A proline sits just ahead of the last strand of the target, a universal stress protein from Desulfitobacteriaceae. That strand, nearby helices and the start of the chain form the site for a 74-residue minibinder. All structures and binding outcomes here are computed predictions, not laboratory measurements.

Target sequence: MFKKILVATDASEYSRRALQTALNLAQKFQAEIVLLFVAYTPEAYWGYNSAYSIQITREEIEERGWLTLGAALEGIDIKNIPLKKKMIQGHPSSVILEEIANENIDLVVMGSHGYGPIAGAVLGSVSQRVLRKATCPVLIVK

Starting binder: DEEEYLESVVDEFAEKLEDDPNAAISIEVAGFYLLFPPKYEGDEDDDEEDFEEYVEEAAEELEGIVEVLLEEAQ

The two are predicted to dock like this:
Amino acid sequence: MFKKILVATDASEYSRRALQTALNLAQKFQAEIVLLFVAYTPEAYWGYNSAYSIQITREEIEERGWLTLGAALEGIDIKNIPLKKKMIQGHPSSVILEEIANENIDLVVMGSHGYGPIAGAVLGSVSQRVLRKATCPVLIVK
Amino acid sequence: DEEEYLESVVDEFAEKLEDDPNAAISIEVAGFYLLFPPKYEGDEDDDEEDFEEYVEEAAEELEGIVEVLLEEAQ
């Protein structure tokens, strides 16, 4: 049975619905949740930031990441579900896929959209990449 | 009724998995999309009981997920 569920969030309505569905699943399976925010930092910021500005930019990204995790949980009752919050800088699909192994994830739950819009698409580019490469079941919540 | 629907979804999943253990299986239920990747890595000498146990466990996992999704959709 599933013991560890990864929820990818950007605090959007899509990802918040995904979190609620994951909480319902975790209650059914008596599983724990890893709530992950991936802070996407384009490679250009690393190349153009001097030593003086890189520290400030990273600190701002981290602060926004923890605020995003807080917003993702705002108004949601997690009851007695064990939940670990993680913020990792990197490309969203790559980090999600790596975390499947790192945290021994049995199920990934994510919204259909997030981390950039795709007009007219049912699935965002992150969820499409995760679906293509994941080594565990993936649930998309619309 | 939902109980019959759930049973049919689970039976179809088990059939697909038995037909091709190396295929990814997708399920759409009540607006949710679920993908099971090819996960069974048994070799040619694997015991039939080992594969049957894998299918049974996977089907139980699917059943539990679909029950939650159907309840949420109400």

The binder's second strand pairs with target Val138 and Ile140, while its second helix lies against target Met1, Phe2 and the helix spanning Thr21 to Phe29. Every mutation is in the binder, and each candidate is built on and compared with the running best, initially the starting design.

## Candidate 1

Problem: Does Leu35Gly/Glu67Ile/Val68Glu improve binding, or is it a liability?

Solution: It is a major predicted liability. Gly35 keeps its backbone hydrogen bond to target Val138 but has no side chain to cover Leu131. Ile67 gives up the salt bridge to target Lys28, and Glu68 puts a charge against the greasy target Leu25. Any of these could contribute.

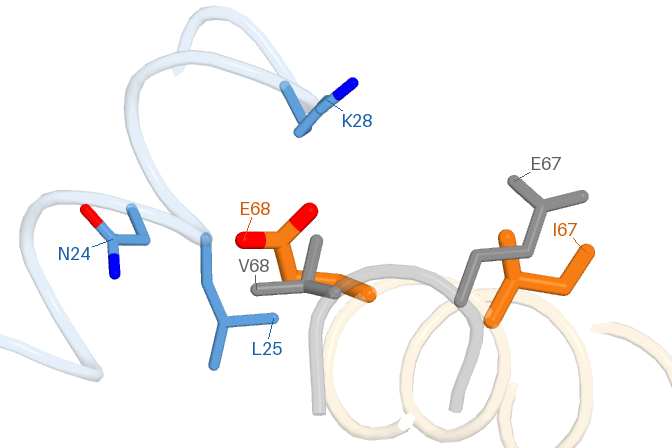
Val68Glu and Glu67Ile beside target Asn24, Leu25 and Lys28, with old side chains gray, new ones orange and target residues blue. Dashes in these pictures mark polar contacts in a single prediction; some don't hold up in repeat predictions, and the text doesn't count them.

## Candidate 2

Problem: If Phe36Asp/Glu57Gln/Glu61Lys were made, would binding suffer?

Solution: Yes, predicted binding suffers badly. Phe36 rests on target Pro137, which Asp36 only grazes, plausibly because a small charged group replaces a ring poorly. On the helix, Gln57 loses a faint contact with target Met1, and Lys61 drops the hydrogen bond to that residue's backbone.

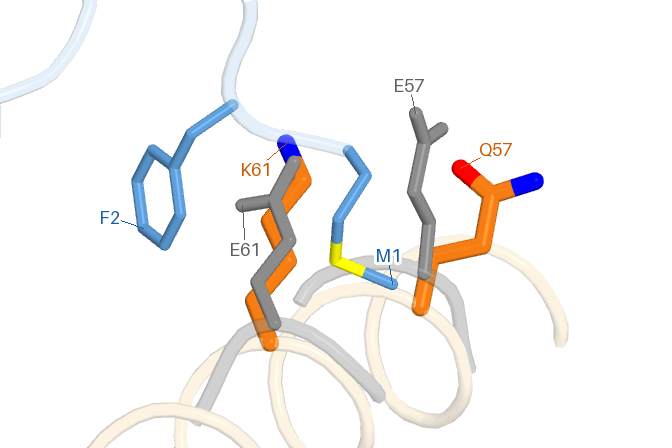
Glu61Lys and Glu57Gln near target Met1 and Phe2.

## Candidate 3

Problem: What does Leu34Gly/Glu67Tyr/Glu72Trp do to the interaction?

Solution: It loosens the predicted interaction drastically. No reliable pose emerges, so only the old contacts offer clues. The mutations remove the leucine on target Leu139, the charge paired with Lys28, and the glutamate that hydrogen-bonds to Thr21 and Asn24.

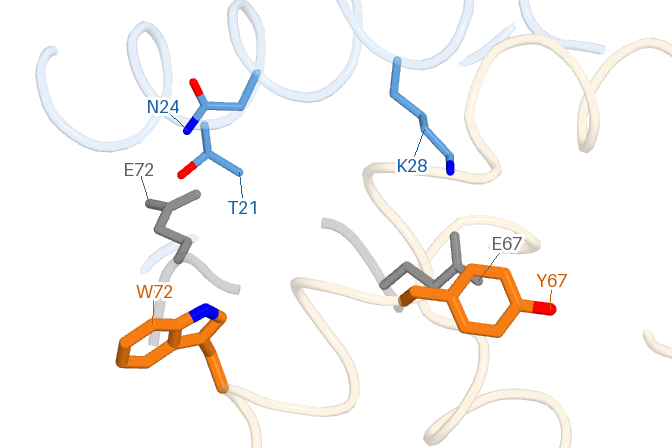
Glu72Trp and Glu67Tyr laid onto the earlier pose, near target Thr21, Asn24 and Lys28.

## Candidate 4

Problem: Would Leu34Thr/Glu61Asn/Ile65Leu strengthen the binder's grip?

Solution: No, the modelled grip is far weaker. The binder shifts, and Thr34 bonds through its backbone to target Ile140 instead of packing on Leu139. Asn61 loses the hydrogen bond to target Met1, while Leu65 trades target Phe29 for Leu107. A smaller, more polar residue at 34 may anchor the strand less well.

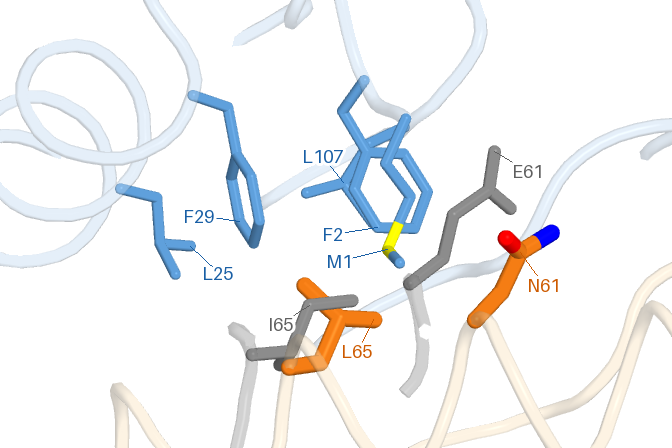
Ile65Leu and Glu61Asn among target Met1, Phe2, Leu25, Phe29 and Leu107.

## Candidate 5

Problem: Should Asp1Ser/Leu35Tyr/Lys39Met raise concern about binding?

Solution: No, it is expected to enhance binding, and becomes the running best. Tyr35 keeps leucine's contacts with target Leu131 and Val138 while offering a broader surface. Met39 settles on target Pro137, where lysine had no lasting contact. Residue 1 stays off the interface, so added nonpolar packing is the likelier explanation.

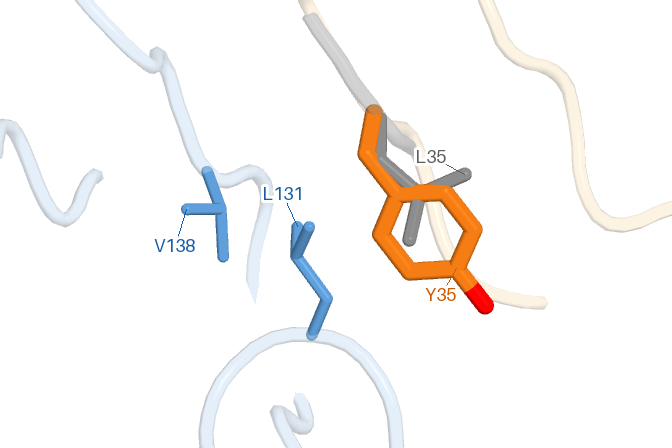
Leu35Tyr beside target Leu131 and Val138.

## Candidate 6

Problem: Does Ala24Pro/Asp43Gly/Glu61Gln improve affinity?

Solution: No, predicted affinity is about steady, so the mutations are not kept. Binder positions 24 and 43 lie in loops with no lasting target contact. Gln61 still lies against target Met1 and Phe2 but loses the hydrogen bond to Met1, while binder Tyr35 gains one to the backbone of target Leu131.

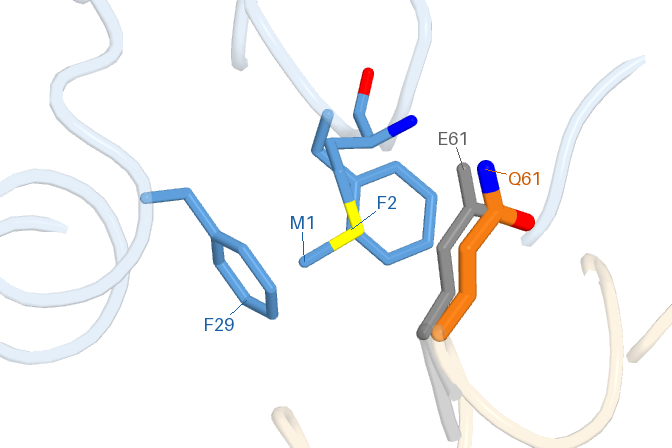
Glu61Gln near target Met1, Phe2 and Phe29.

## Candidate 7

Problem: Is Tyr35His/Phe36Trp/Leu69Asp an improvement or a liability?

Solution: It is a severe predicted liability, leaving no trustworthy pose. The replaced residues covered target Leu131, Pro137 and Leu139, respectively. Asp69 is a reasonable suspect, since burying a charge against leucine is costly, but the ring substitutions cannot be judged separately here.

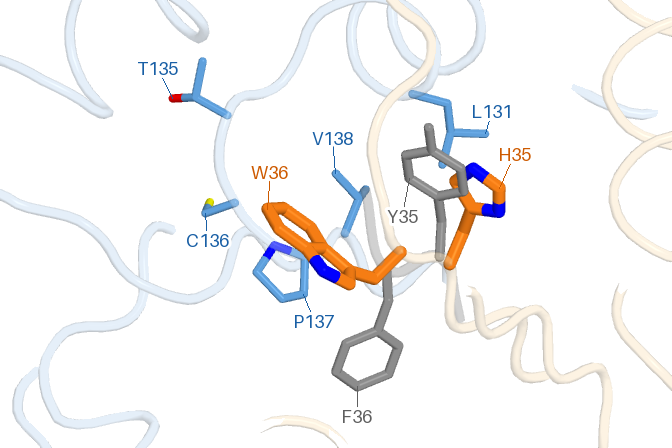
Tyr35His and Phe36Trp near target Leu131, Pro137 and Val138.

## Candidate 8

Problem: With Phe32Ser/Phe36Trp/Glu61Gln, would binding suffer?

Solution: No, predicted binding improves, and this becomes the running best. Ser32 exchanges packing on target Leu139 and Val141 for a hydrogen bond to the backbone of Lys142. The larger Trp36 bridges target Pro137 and Phe2. Gln61 gives up its hydrogen bond to target Met1, but binder Glu57 supplies one, and binder Ile65 reaches target Leu107. No single mutation can claim the gain, though tryptophan at 36 evidently need not cause the failure seen in Candidate 7.

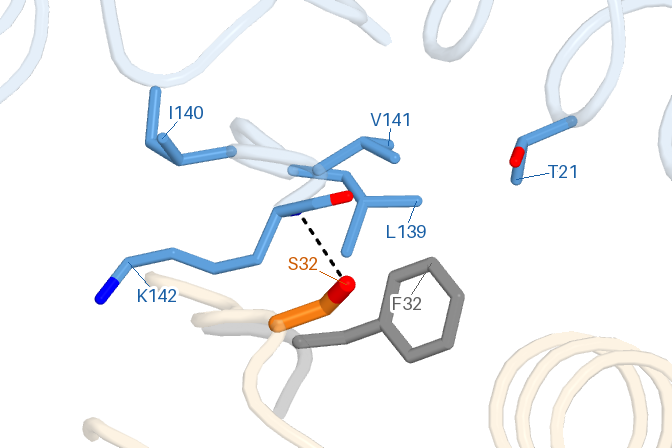
Phe32Ser near target Leu139, Val141 and Lys142.

## Candidate 9

Problem: How does Trp36Ile/Pro37Val/Glu67Arg affect the interaction?

Solution: The computed interaction loosens greatly, and no dependable pose is found. Gone are the ring spanning target Phe2 and Pro137 and the proline nestled against target Thr135, Cys136 and Pro137. Arg67 also replaces the partner of target Lys28 with a like charge, which may repel it.

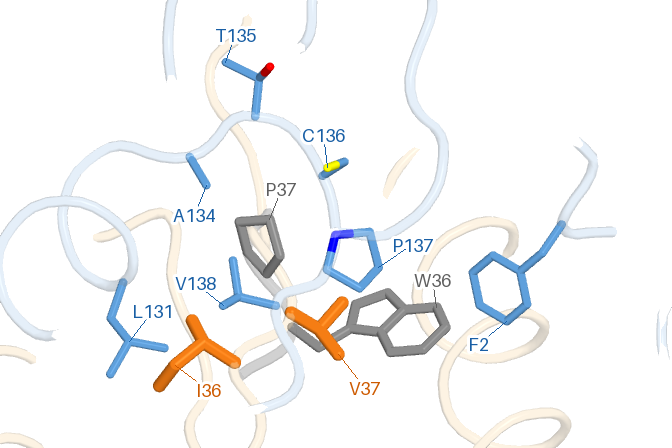
Trp36Ile and Pro37Val near target Phe2, Thr135, Cys136 and Pro137.

## Candidate 10

Problem: Would Leu34Arg/Glu60Leu/Glu72Arg strengthen the grip?

Solution: No, the predicted grip weakens sharply. The pose moves, and Arg34 leaves target Leu139, taking over the backbone bond to Ile140 from binder Tyr33. Arg72 loses the hydrogen bonds to target Thr21 and Asn24, and Leu60 hardly reaches target Met1. The slip resembles Candidate 4, again suggesting that position 34 sets the strand's alignment.

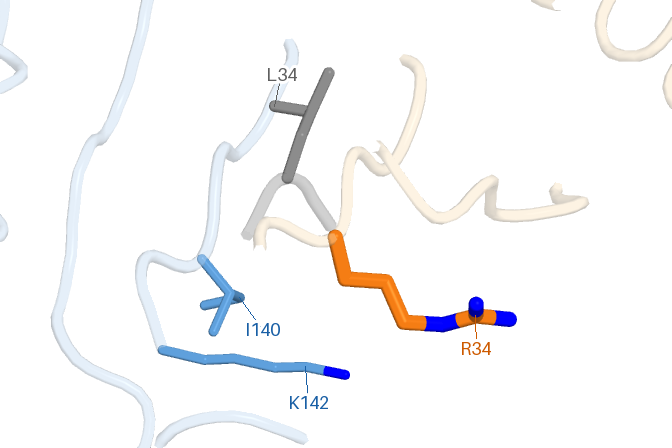
Leu34Arg near target Ile140 and Lys142, with the old binder laid onto the new pose.

## Candidate 11

Problem: Should Ser32Asp/Gln61Leu/Val68Lys raise concern about binding?

Solution: Yes, binding is predicted to worsen. Asp32 keeps the hydrogen bond to target Lys142 and touches Val141, and Leu61 adds target Phe29. However, Lys68 loses target Asn24 and brings a charge against Leu25 and Lys28. With glutamate here also part of a weaker design, this spot may prefer an uncharged side chain.

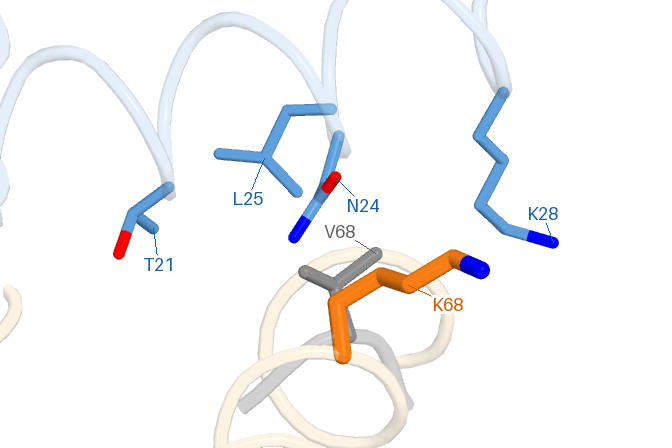
Val68Lys beside target Asn24, Leu25 and Lys28.

## Candidate 12

Problem: Does Tyr35Asn/Glu57Asp/Ile65Glu improve affinity?

Solution: No, computed affinity drops. Glu65 retains target Phe2 and Leu25 but loses Phe29 and Leu107, probably because a carboxylate suits this oily pocket poorly. Asn35 still meets target Leu131, though with a smaller side chain. The shorter Asp57 loses its bond to target Met1, even as binder Gln61 gains hydrogen bonds to that end of the target.

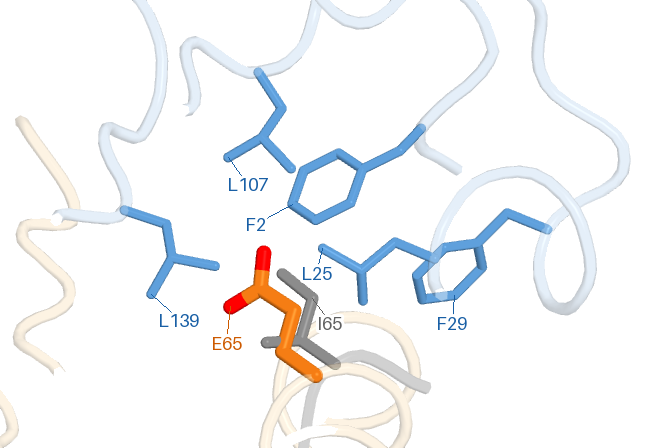
Ile65Glu among target Phe2, Leu25, Phe29 and Leu107.

## Candidate 13

Problem: Does Leu34Ile/Tyr35Trp/Glu57Tyr help binding or hinder it?

Solution: Neither; it is predicted to be roughly neutral and is not carried forward. Ile34 only brushes target Val138 and Leu139, yet the strand stays aligned, perhaps because isoleucine preserves leucine's nonpolar bulk. Trp35 covers target Leu131 and hydrogen-bonds to its backbone, while Tyr57 keeps the bond to target Met1 and leans on it too. Gains and losses may cancel.

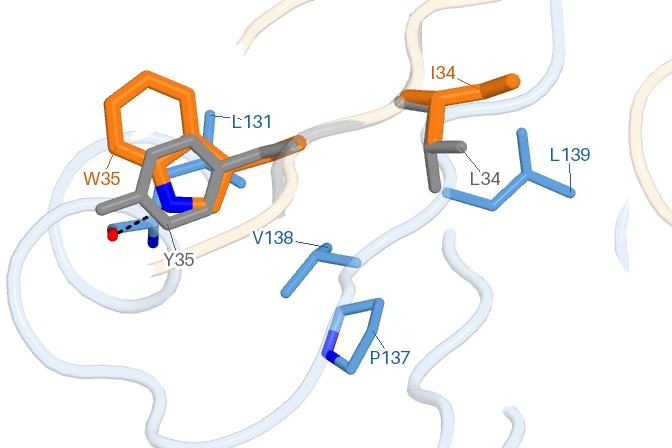
Tyr35Trp and Leu34Ile near target Leu131, Val138 and Leu139.

## Candidate 14

Problem: If Ser32Glu/Trp36Tyr/Gln61Met were made, would binding suffer?

Solution: Yes, modelled binding declines. Glu32 keeps the bond to target Lys142 and adds a salt bridge to Arg17, and binder Glu28 pairs with target Lys142. But Tyr36 no longer reaches target Phe2, Met61 trades target Met1 for Pro137, and binder Glu57 loses its bond to target Met1. These losses apparently outweigh the new charge pairs.

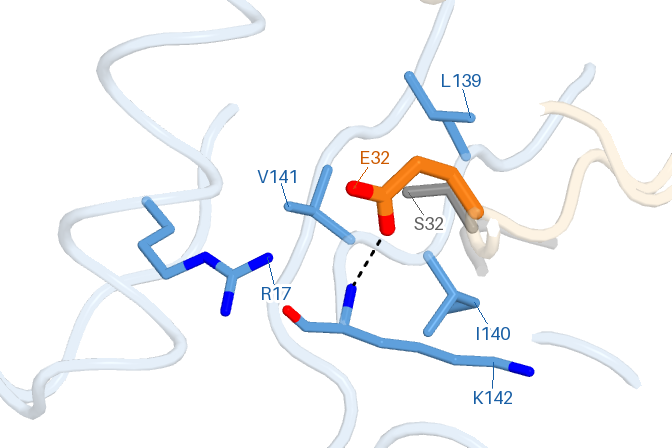
Ser32Glu near target Arg17, Val141 and Lys142.

## Candidate 15

Problem: What does Leu34Lys/Glu67Lys/Leu69Glu do to the interaction?

Solution: It greatly loosens the predicted interaction. Both leucines on target Leu139 become charged and leave it, and Lys67 loses the salt bridge to target Lys28. The binder shifts, with Lys34 replacing Tyr33 as the backbone partner of target Ile140. Threonine, arginine and lysine at 34 all accompany a shift, pointing to a need for a hydrophobic anchor.

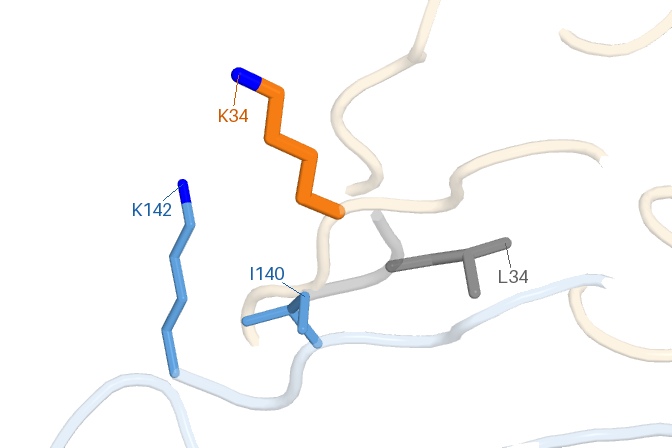
Leu34Lys near target Ile140 and Lys142, with the old binder laid onto the new pose.

## Candidate 16

Problem: Would Ser32Thr/Pro37Ala/Glu57Gln strengthen the grip?

Solution: No, the expected grip is weaker. Thr32 rests on target Leu139 and Val141 but lacks serine's bond to Lys142. Ala37 keeps target Thr135 and Cys136 while losing Pro137, plausibly for want of proline's ring. Gln57 loses the bond to target Met1.

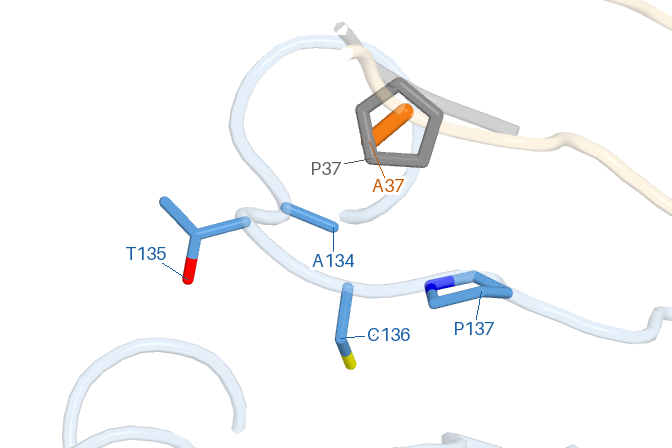
Pro37Ala beside target Thr135, Cys136 and Pro137.

## The overall best

Candidate 8 is the best design, with a confidently modelled interface and better predicted binding than the start. It carries Asp1Ser/Phe32Ser/Leu35Tyr/Phe36Trp/Lys39Met/Glu61Gln.

Final binder: SEEEYLESVVDEFAEKLEDDPNAAISIEVAGSYLYWPPMYEGDEDDDEEDFEEYVEEAAEQLEGIVEVLLEEAQ

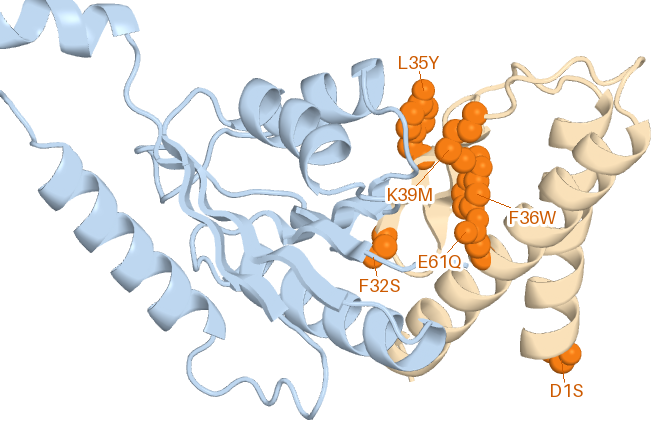
The final complex, with the target pale blue, the binder pale orange and side chains that differ from the start as orange spheres.

Because mutations came in groups, individual preferences are inferences. Along the binder's strand, the predictions favor backbone pairing from Tyr33 and position 35 to target Ile140 and Val138, anchored by leucine or isoleucine at 34. They favor serine at 32 for target Lys142, tyrosine or tryptophan at 35 over target Leu131, and Trp36, Pro37 and Met39 around target Pro137.

On the binder's helix, they favor nonpolar Ile65, Val68 and Leu69 against the patch around target Phe2, Leu25 and Leu139. At the rim, they favor Glu67 for target Lys28, Glu72 for target Thr21 and Asn24, and a hydrogen-bonding side chain at 57 or 61 for target Met1. They disfavor charges at binder positions 34, 65, 68 and 69, small side chains at 34 to 36, and positive charges facing target Lys28.